User: The target is a bacterial cupin domain-containing protein: MSFENKYEVTSFNADINEFKVQAIFNDSYSKEIQILMPKGSMMQEHSAPAPIIVQVLKGEIDFIIDNKANNLKEFDCIRVKANIAHSLIAKDNSIIRLSLFKNDTFSRVCSVKIKQ
The starting nanobody, numbered sequentially along its chain, is: QVQLVESGGGLVQAGGSLRLACIASGRTESISITAWFRQAPGKEREFVAAIDLILEAIYYGESVKGRFTISRDNAKNTVYLQMNRLKPEDTAVYFCAASLKYVVNVSNEEGFKFWGQGTQVTVSS

In silico complex, binder last:
């Protein structure tokens, strides 16, 4: 997926037939991911190397951090710092938008040093 | 059709470091997740770490958290495993594995269809 045009129009809506993960937008600033979770499906504990926002577009999930479930219903979202472990359980057929932010940090800028 | 080749294994003293590389070729743009597994003599194959290239999600096995780091260089189609503070119990053959689909349980080797030949890591005291 490329952001070469002035703009792009698309939808995160889809039929939920099976578990599916798909990048919808992916550019130098951010990545936008669709996750389709049938009722009862789960994503085992993992972390992302950058901050994320997870929003429920349809359905209901439990978003679990440190064994504490955060129940998220349609339109609810959660913001998570980089490197924080989390897992998800779909309480109903769910469509999830995951936004991952590829911001430059002081360390990355210093590591480039120029050129390199 | 994906081929995986591991490199970087060898002999190292306890407390030392090694960096393994898993170099992918073929239809590499189709890879969804790359993982490292290891197998010590007489033991079952054990999950070590994985990186999901779509979610950008990182997973670690309990025994390596805080000591090992998985990362990727997209330009080289390579996934690295940086292994620090190595212990004799880290001695094993390390295998790179890949799936073209999301893997529900990264610890289950059956979720990975493509495998490398393995590289030996030996940690001496």
């Amino acid at each position: 997926m490329s952001f070469e045009n002035k703009y792009e129009v698309t939808s995160f809506n889809a039929d939920i037939n099976e578990f599916k993960v798909q990048a919808i937008f992916n550019d130098s600033y951010s990545k936008e991911i669709q996750i389709l979770m049938p009722k009862g499906s789960m994503m085992q504990e993992h972390s992302a190397p950058a901050p994320i926002i997870v929003q429920v577009l349809k359905g209901e999930i439990d978003f679990i951090i440190d064994n504490k479930a955060n129940n998220l219903k349609e339109f609810d979202c959660i913001r998570v710092k980089a490197n924080i472990a989390h897992s998800l359980i779909a309480k109903d057929n769910s469509i999830i938008r995951l936004s991952l932010f590829k911001n430059d940090t002081f360390s990355r800028v210093c590591s480039v040093k120029i050129k390199q | 059709q994906v081929q995986l080749v591991e490199s970087g294994g060898g002999l190292v003293q306890a407390g030392g470091s090694l960096r393994l590389a898993c170099i992918a070729s073929g239809r590499t743009e189709s890879i969804s997740i790359t993982a490292w597994f290891r197998q010590a003599p007489g033991k079952e194959r054990e999950f070590v770490a994985a990186i999901d290239l779509i979610l950008e999600a990182i997973y670690y096995g309990e025994s390596v958290k805080g000591r090992f780091t998985i990362s990727r260089d997209n330009a080289k189609n390579t996934v690295y495993l940086q292994m620090n503070r190595l212990k004799p119990e880290d001695t094993a053959v390390y295998f790179c594995a890949a799936s073209l689909k999301y893997v529900v349980n990264v610890s289950n080797e059956e979720g990975f269809k493509f495998w490398g030949q393995g590289t030996q890591v030996t940690v001496s005291s």

Advisor: Every structure and binding outcome here comes from computation, not from experiment.

User: What does E56D+A57G do in the nanobody's CDR2?

Advisor: It is expected to hurt badly. In the starting design, our reference, Glu56 forms a salt bridge with target Lys31 and touches target Leu100, while Ala57 rests against target His46. With both side chains shortened, no reliable binding pose emerges, and neither mutation can be blamed alone.

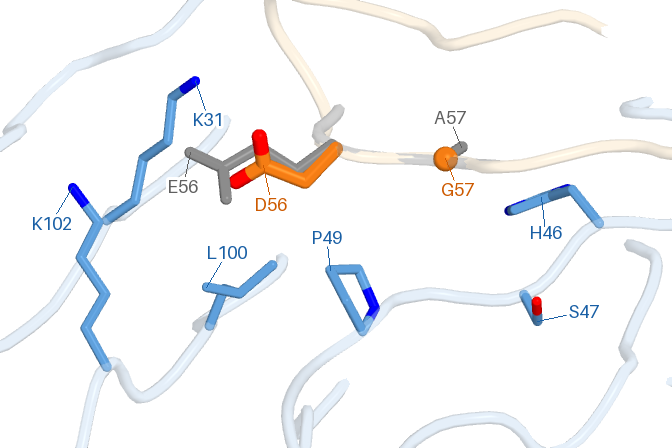
E56D+A57G is overlaid on the reference pose near target Lys31, His46 and Leu100, with old side chains gray, new ones orange and target residues blue. The close-ups each come from a single predicted structure, whose polar contacts are dashed; some don't hold up in repeat predictions, and the text doesn't count them.

User: What about Y59L+Y102G?

Advisor: This pair should hurt severely. Tyr59 in CDR2 lies against target Gln44 and His46, and Tyr102 in CDR3 against target Phe19 and Val21. Losing two broad aromatic surfaces may explain why the candidate cannot be placed with confidence.

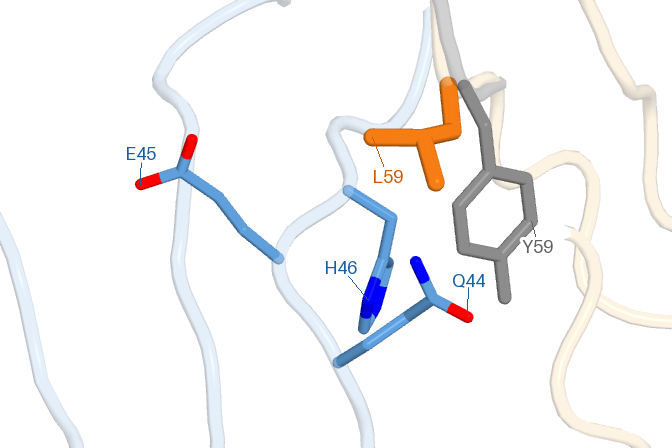
Y59L is overlaid on the reference pose beside target Gln44, Glu45 and His46.

User: And L55I+I58L, both in CDR2?

Advisor: That is expected to help, and it becomes the reference. Residue 55 still touches target Val21 but trades target Ile35 and Met43 for Ile33 and Leu98. Residue 58 keeps its backbone hydrogen bond with target Ser47 and its contact with target Pro49. Isoleucine's branching may suit the hydrophobic strand residues better, though the two mutations are not separated.

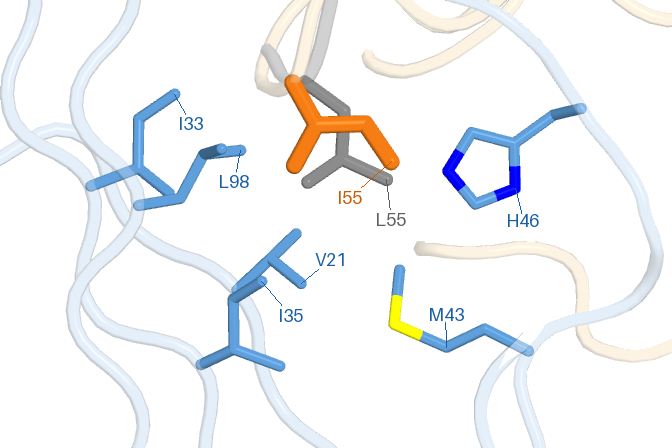
L55I is shown among target Val21, Ile33, Ile35, Met43 and Leu98.

User: How does I54L+Y59M fare?

Advisor: It is predicted to hurt greatly, leaving no dependable pose. Ile54 in CDR2 touches target Val21 and Gln22, and its backbone hydrogen-bonds to target Lys31. Leucine changes the shape there, while flexible methionine may poorly replace Tyr59's ring against the target loop.

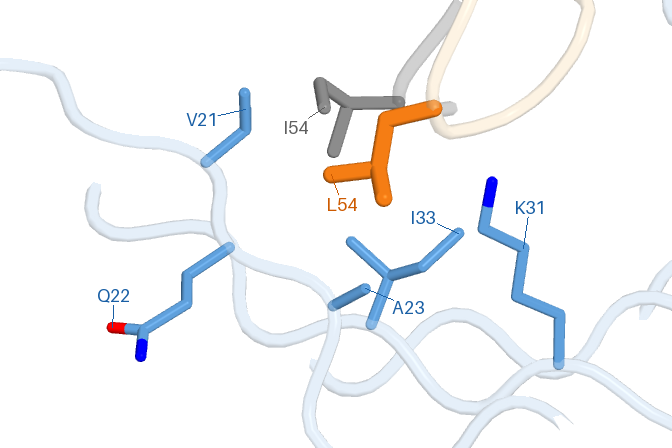
I54L is overlaid on the reference pose near target Val21, Gln22 and Lys31.

User: What if the pair is I54L+A57G?

Advisor: Essentially no change is expected, so the reference stays. Leu54 keeps target Val21 and the Lys31 bond, touching target Ala23 instead of Gln22. Gly57 only grazes target His46 and Ser47, and binder Ile55 shifts from target Val21 to His46. Leucine being tolerated here casts suspicion on Y59M in the previous candidate.

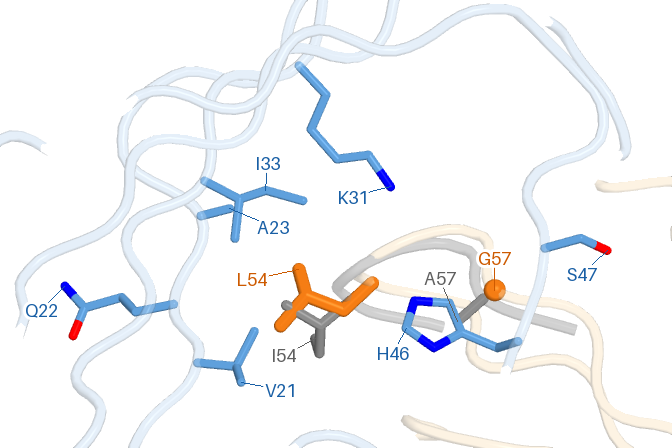
I54L+A57G is shown with target Val21, Ala23, Lys31, His46 and Ser47.

User: What comes of L58T+N105L?

Advisor: The prediction is that it hurts badly, with no trustworthy pose. Leu58 sits against target Pro49, whereas Asn105 in CDR3 only brushes target Gln44. Threonine could still make the backbone bond to target Ser47, but its smaller, polar side chain may cover the proline poorly.

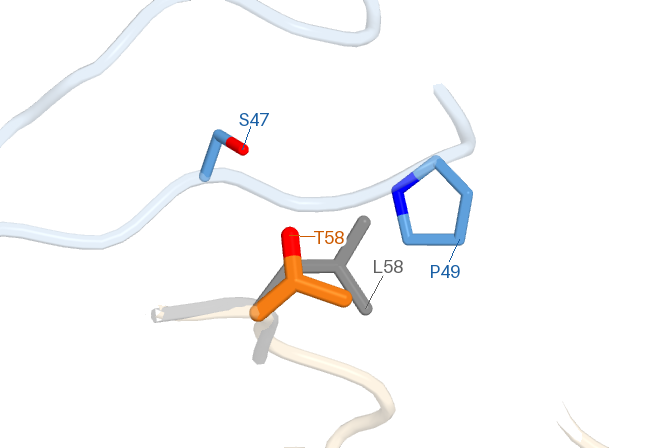
L58T is overlaid on the reference pose beside target Ser47 and Pro49.

User: And Y59A+Y102F?

Advisor: Expect it to hurt severely. Alanine removes the ring lying along target Gln44 and His46, and phenylalanine removes the hydroxyl from the ring beside target Phe19 and Val21. No convincing complex is predicted, and either loss could be responsible.

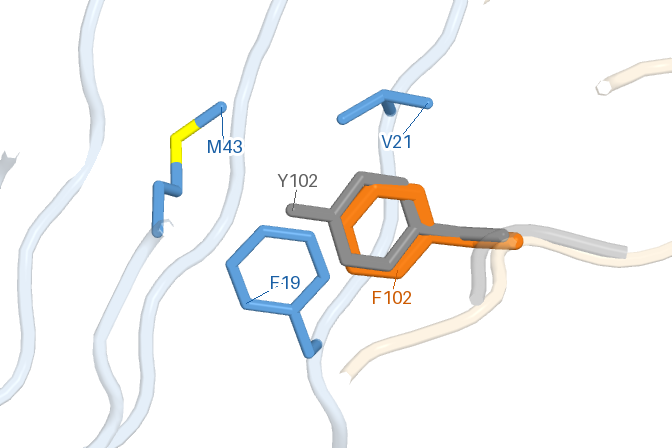
Y102F is overlaid on the reference pose near target Phe19, Val21 and Met43.

User: What happens with I55A+E56T?

Advisor: It should hurt greatly, and its pose is unresolved. Alanine probably cannot fill Ile55's space among target Val21, Ile33 and Leu98, while threonine lacks the charge that pairs Glu56 with target Lys31.

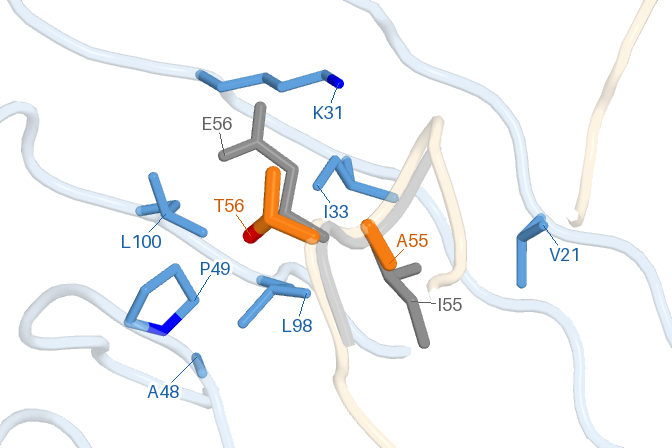
I55A+E56T is overlaid on the reference pose among target Val21, Lys31, Ile33, Leu98 and Leu100.

User: How about E56D+V104Q?

Advisor: This one is expected to help and is carried forward as the reference. Asp56 still touches target Leu100 but loses the salt bridge, which therefore seems dispensable. In CDR3, Val104 skims target Gln44, while Gln104 also skims target Phe19 and Met42. Binder Ile54 and Ile55 lose target Gln22 and Val21, respectively. These contacts do not explain the gain.

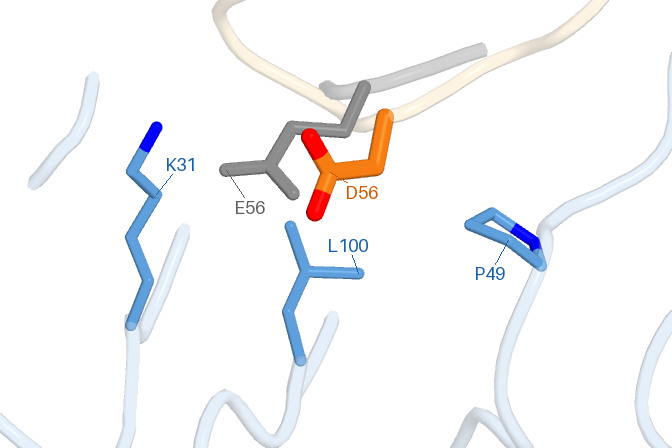
E56D is shown with target Lys31, Pro49 and Leu100.

User: What does S32E+A57G do?

Advisor: It should help, making it the new reference. In CDR1, Ser32 has no steady contact, and Glu32 just reaches target Val21. Gly57 largely withdraws from target His46, while binder Ile55 gains that residue, Ile54 gains target Ile33, and Tyr102 gains target Met43. Removing the methyl may let the loops settle closer, although neither earlier candidate containing A57G improves on its reference.

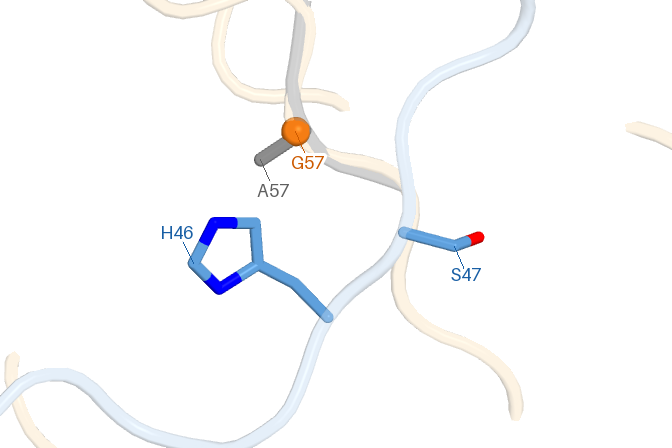
A57G is shown beside target His46 and Ser47.

User: And L53K+Y102F?

Advisor: That pair is predicted to hurt badly, giving no reliable placement. Leu53 in CDR2 hydrogen-bonds through its backbone to target Lys31, which a new lysine might repel. Tyr102 now hydrogen-bonds to the backbone of target Gln44, something phenylalanine's side chain cannot do.

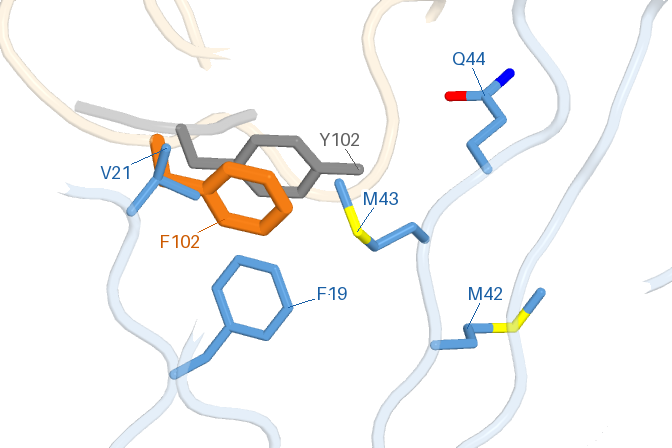
Y102F is overlaid on the reference pose near target Phe19, Val21, Met43 and Gln44.

User: What about G57D+L58W?

Advisor: It is expected to hurt severely. Aspartate adds bulk and charge where Gly57 passes target His46 and Ser47, and tryptophan is much larger than the leucine against target Ser47 and Pro49. Crowding is plausible, but there is no dependable pose to confirm it.

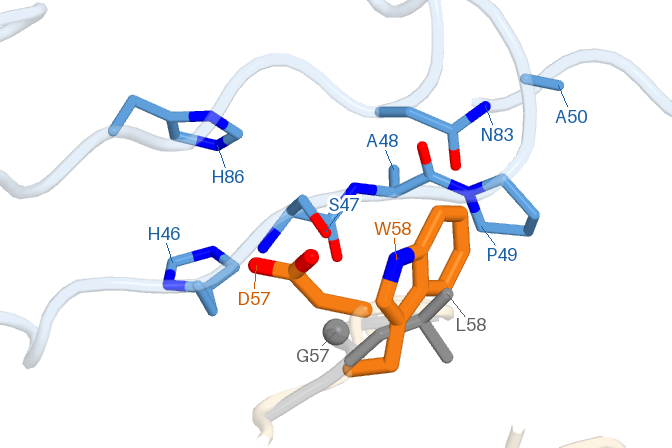
G57D+L58W is overlaid on the reference pose along target His46, Ser47, Ala48 and Pro49.

User: How does G57A+Y102F compare?

Advisor: It should hurt greatly. Ala57 regains target His46, and framework Lys65 forms a salt bridge with target Glu45, but binder Ile54 and Ile55 lose target Ile33 and His46, respectively. Phe102 keeps only target Phe19, losing Val21, Met43 and the Gln44 hydrogen bond. The hydroxyl may hold the ring in place, though the restored methyl could share the blame.

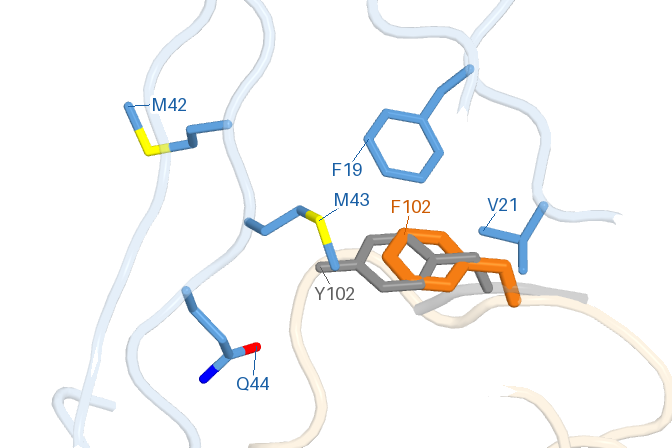
Y102F is shown with target Phe19, Val21, Met43 and Gln44.

User: What is the outlook for I54V+Q104V?

Advisor: The candidate is predicted to hurt binding badly and has no convincing pose. Valine shortens Ile54's reach toward target Val21 and Ile33, possibly leaving a gap. Reverting Gln104 removes a polar group with only light contacts, but its share of the loss is unknown.

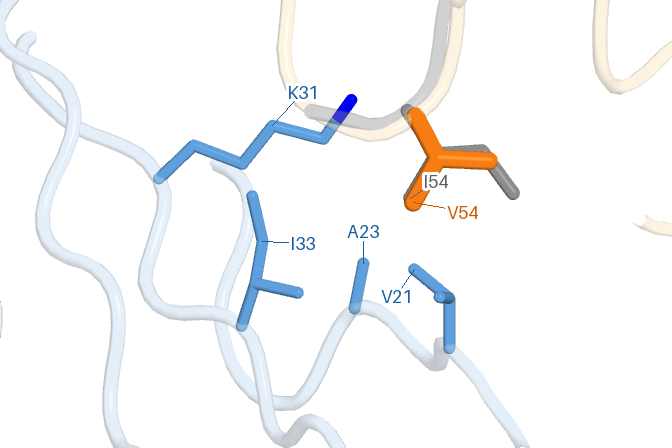
I54V is overlaid on the reference pose near target Val21, Ala23, Lys31 and Ile33.

User: And L53I+L58A?

Advisor: Together they should hurt severely, leaving the placement uncertain. Isoleucine branches next to the backbone that bonds to target Lys31 and might distort it. Alanine removes most of the side chain covering target Ser47 and Pro49.

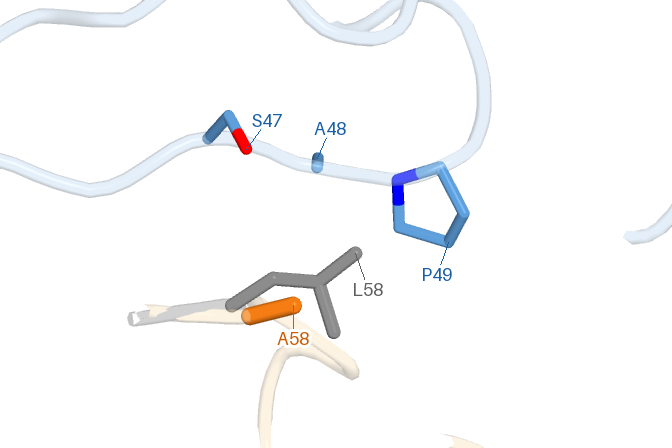
L58A is overlaid on the reference pose beside target Ser47, Ala48 and Pro49.

User: What does I55H+L58T give?

Advisor: It is expected to hurt greatly, with no credible pose. Ile55 nestles among target Ile33, His46 and Leu98, a largely hydrophobic spot that may not accept a polar ring. Threonine again offers target Pro49 less nonpolar surface.

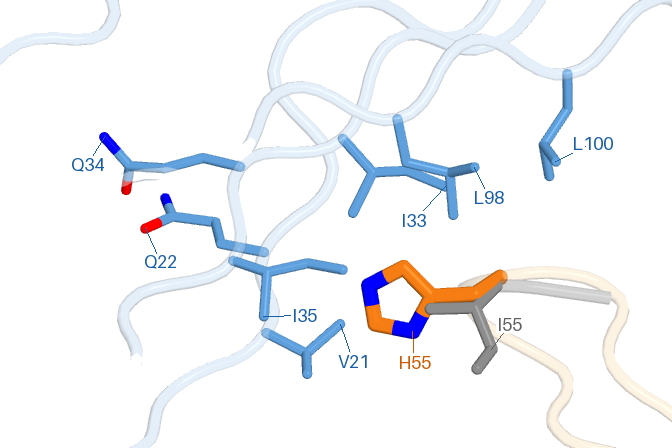
I55H is overlaid on the reference pose among target Val21, Ile33, Ile35 and Leu98.

User: How about L58T+Q104R?

Advisor: This is predicted to hurt badly, and no reliable complex emerges. Arginine brings length and charge where Gln104 brushes target Phe19, Met42 and Gln44. Every candidate with L58T fares poorly, suggesting that target Pro49 favors a larger hydrophobic neighbor, though that mutation never appears alone.

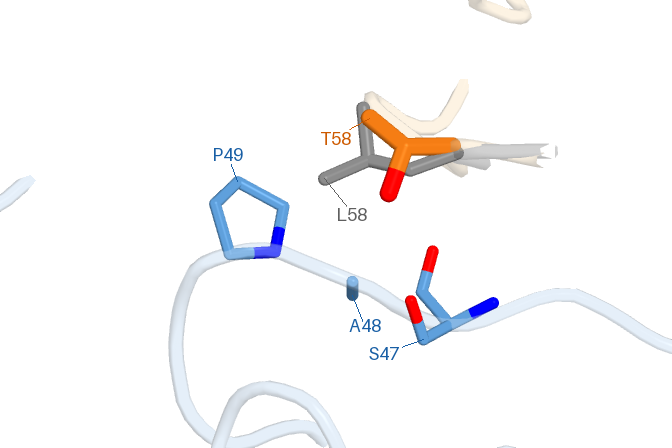
L58T is overlaid on the reference pose near target Ser47, Ala48 and Pro49.

User: Which design comes out best overall?

Advisor: The one carrying S32E+L55I+E56D+A57G+I58L+V104Q. Together these are expected to help greatly relative to the start, with moderate confidence in the modelled interface.

Its sequence is: QVQLVESGGGLVQAGGSLRLACIASGRTESIEITAWFRQAPGKEREFVAAIDLIIDGLYYGESVKGRFTISRDNAKNTVYLQMNRLKPEDTAVYFCAASLKYVQNVSNEEGFKFWGQGTQVTVSS

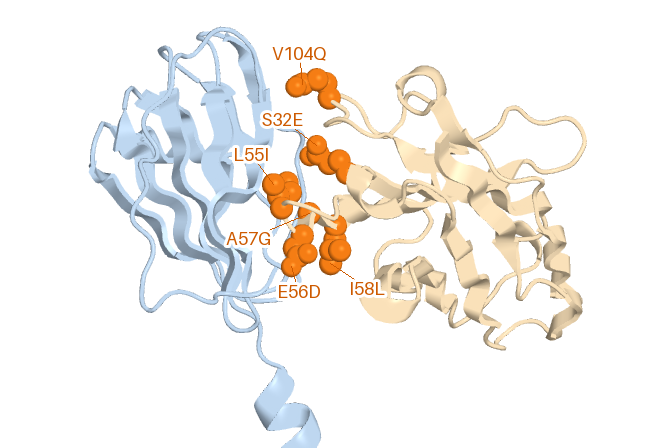
The final complex shows the target in pale blue and the binder in pale orange, with side chains that differ from the start as orange spheres.

User: What does this target want from a binder?

Advisor: The predictions favor medium-sized hydrophobic side chains in CDR2: isoleucine or possibly leucine at 54 by target Val21, isoleucine at 55 against target Ile33 and Leu98, and leucine at 58 against target Pro49. Between them, they favor Asp56 beside target Leu100 and Gly57, at least in the company of Gln104 and Glu32.

They also favor two tyrosines: Tyr59 along target Gln44 to His46, and Tyr102 on target Phe19, Val21 and Met43, hydrogen-bonded to Gln44. The binder's backbone adds hydrogen bonds from residues 53 and 54 to target Lys31, from 58 to target Ser47, and from 106 to target Gln44.

Because the mutations come in pairs, single-position lessons remain inferences. Still, the predictions disfavor replacing either tyrosine or Leu53, shrinking 54, 55 or 58, making 55 or 58 polar, and crowding 57 and 58. Close packing appears to matter more than keeping salt bridges.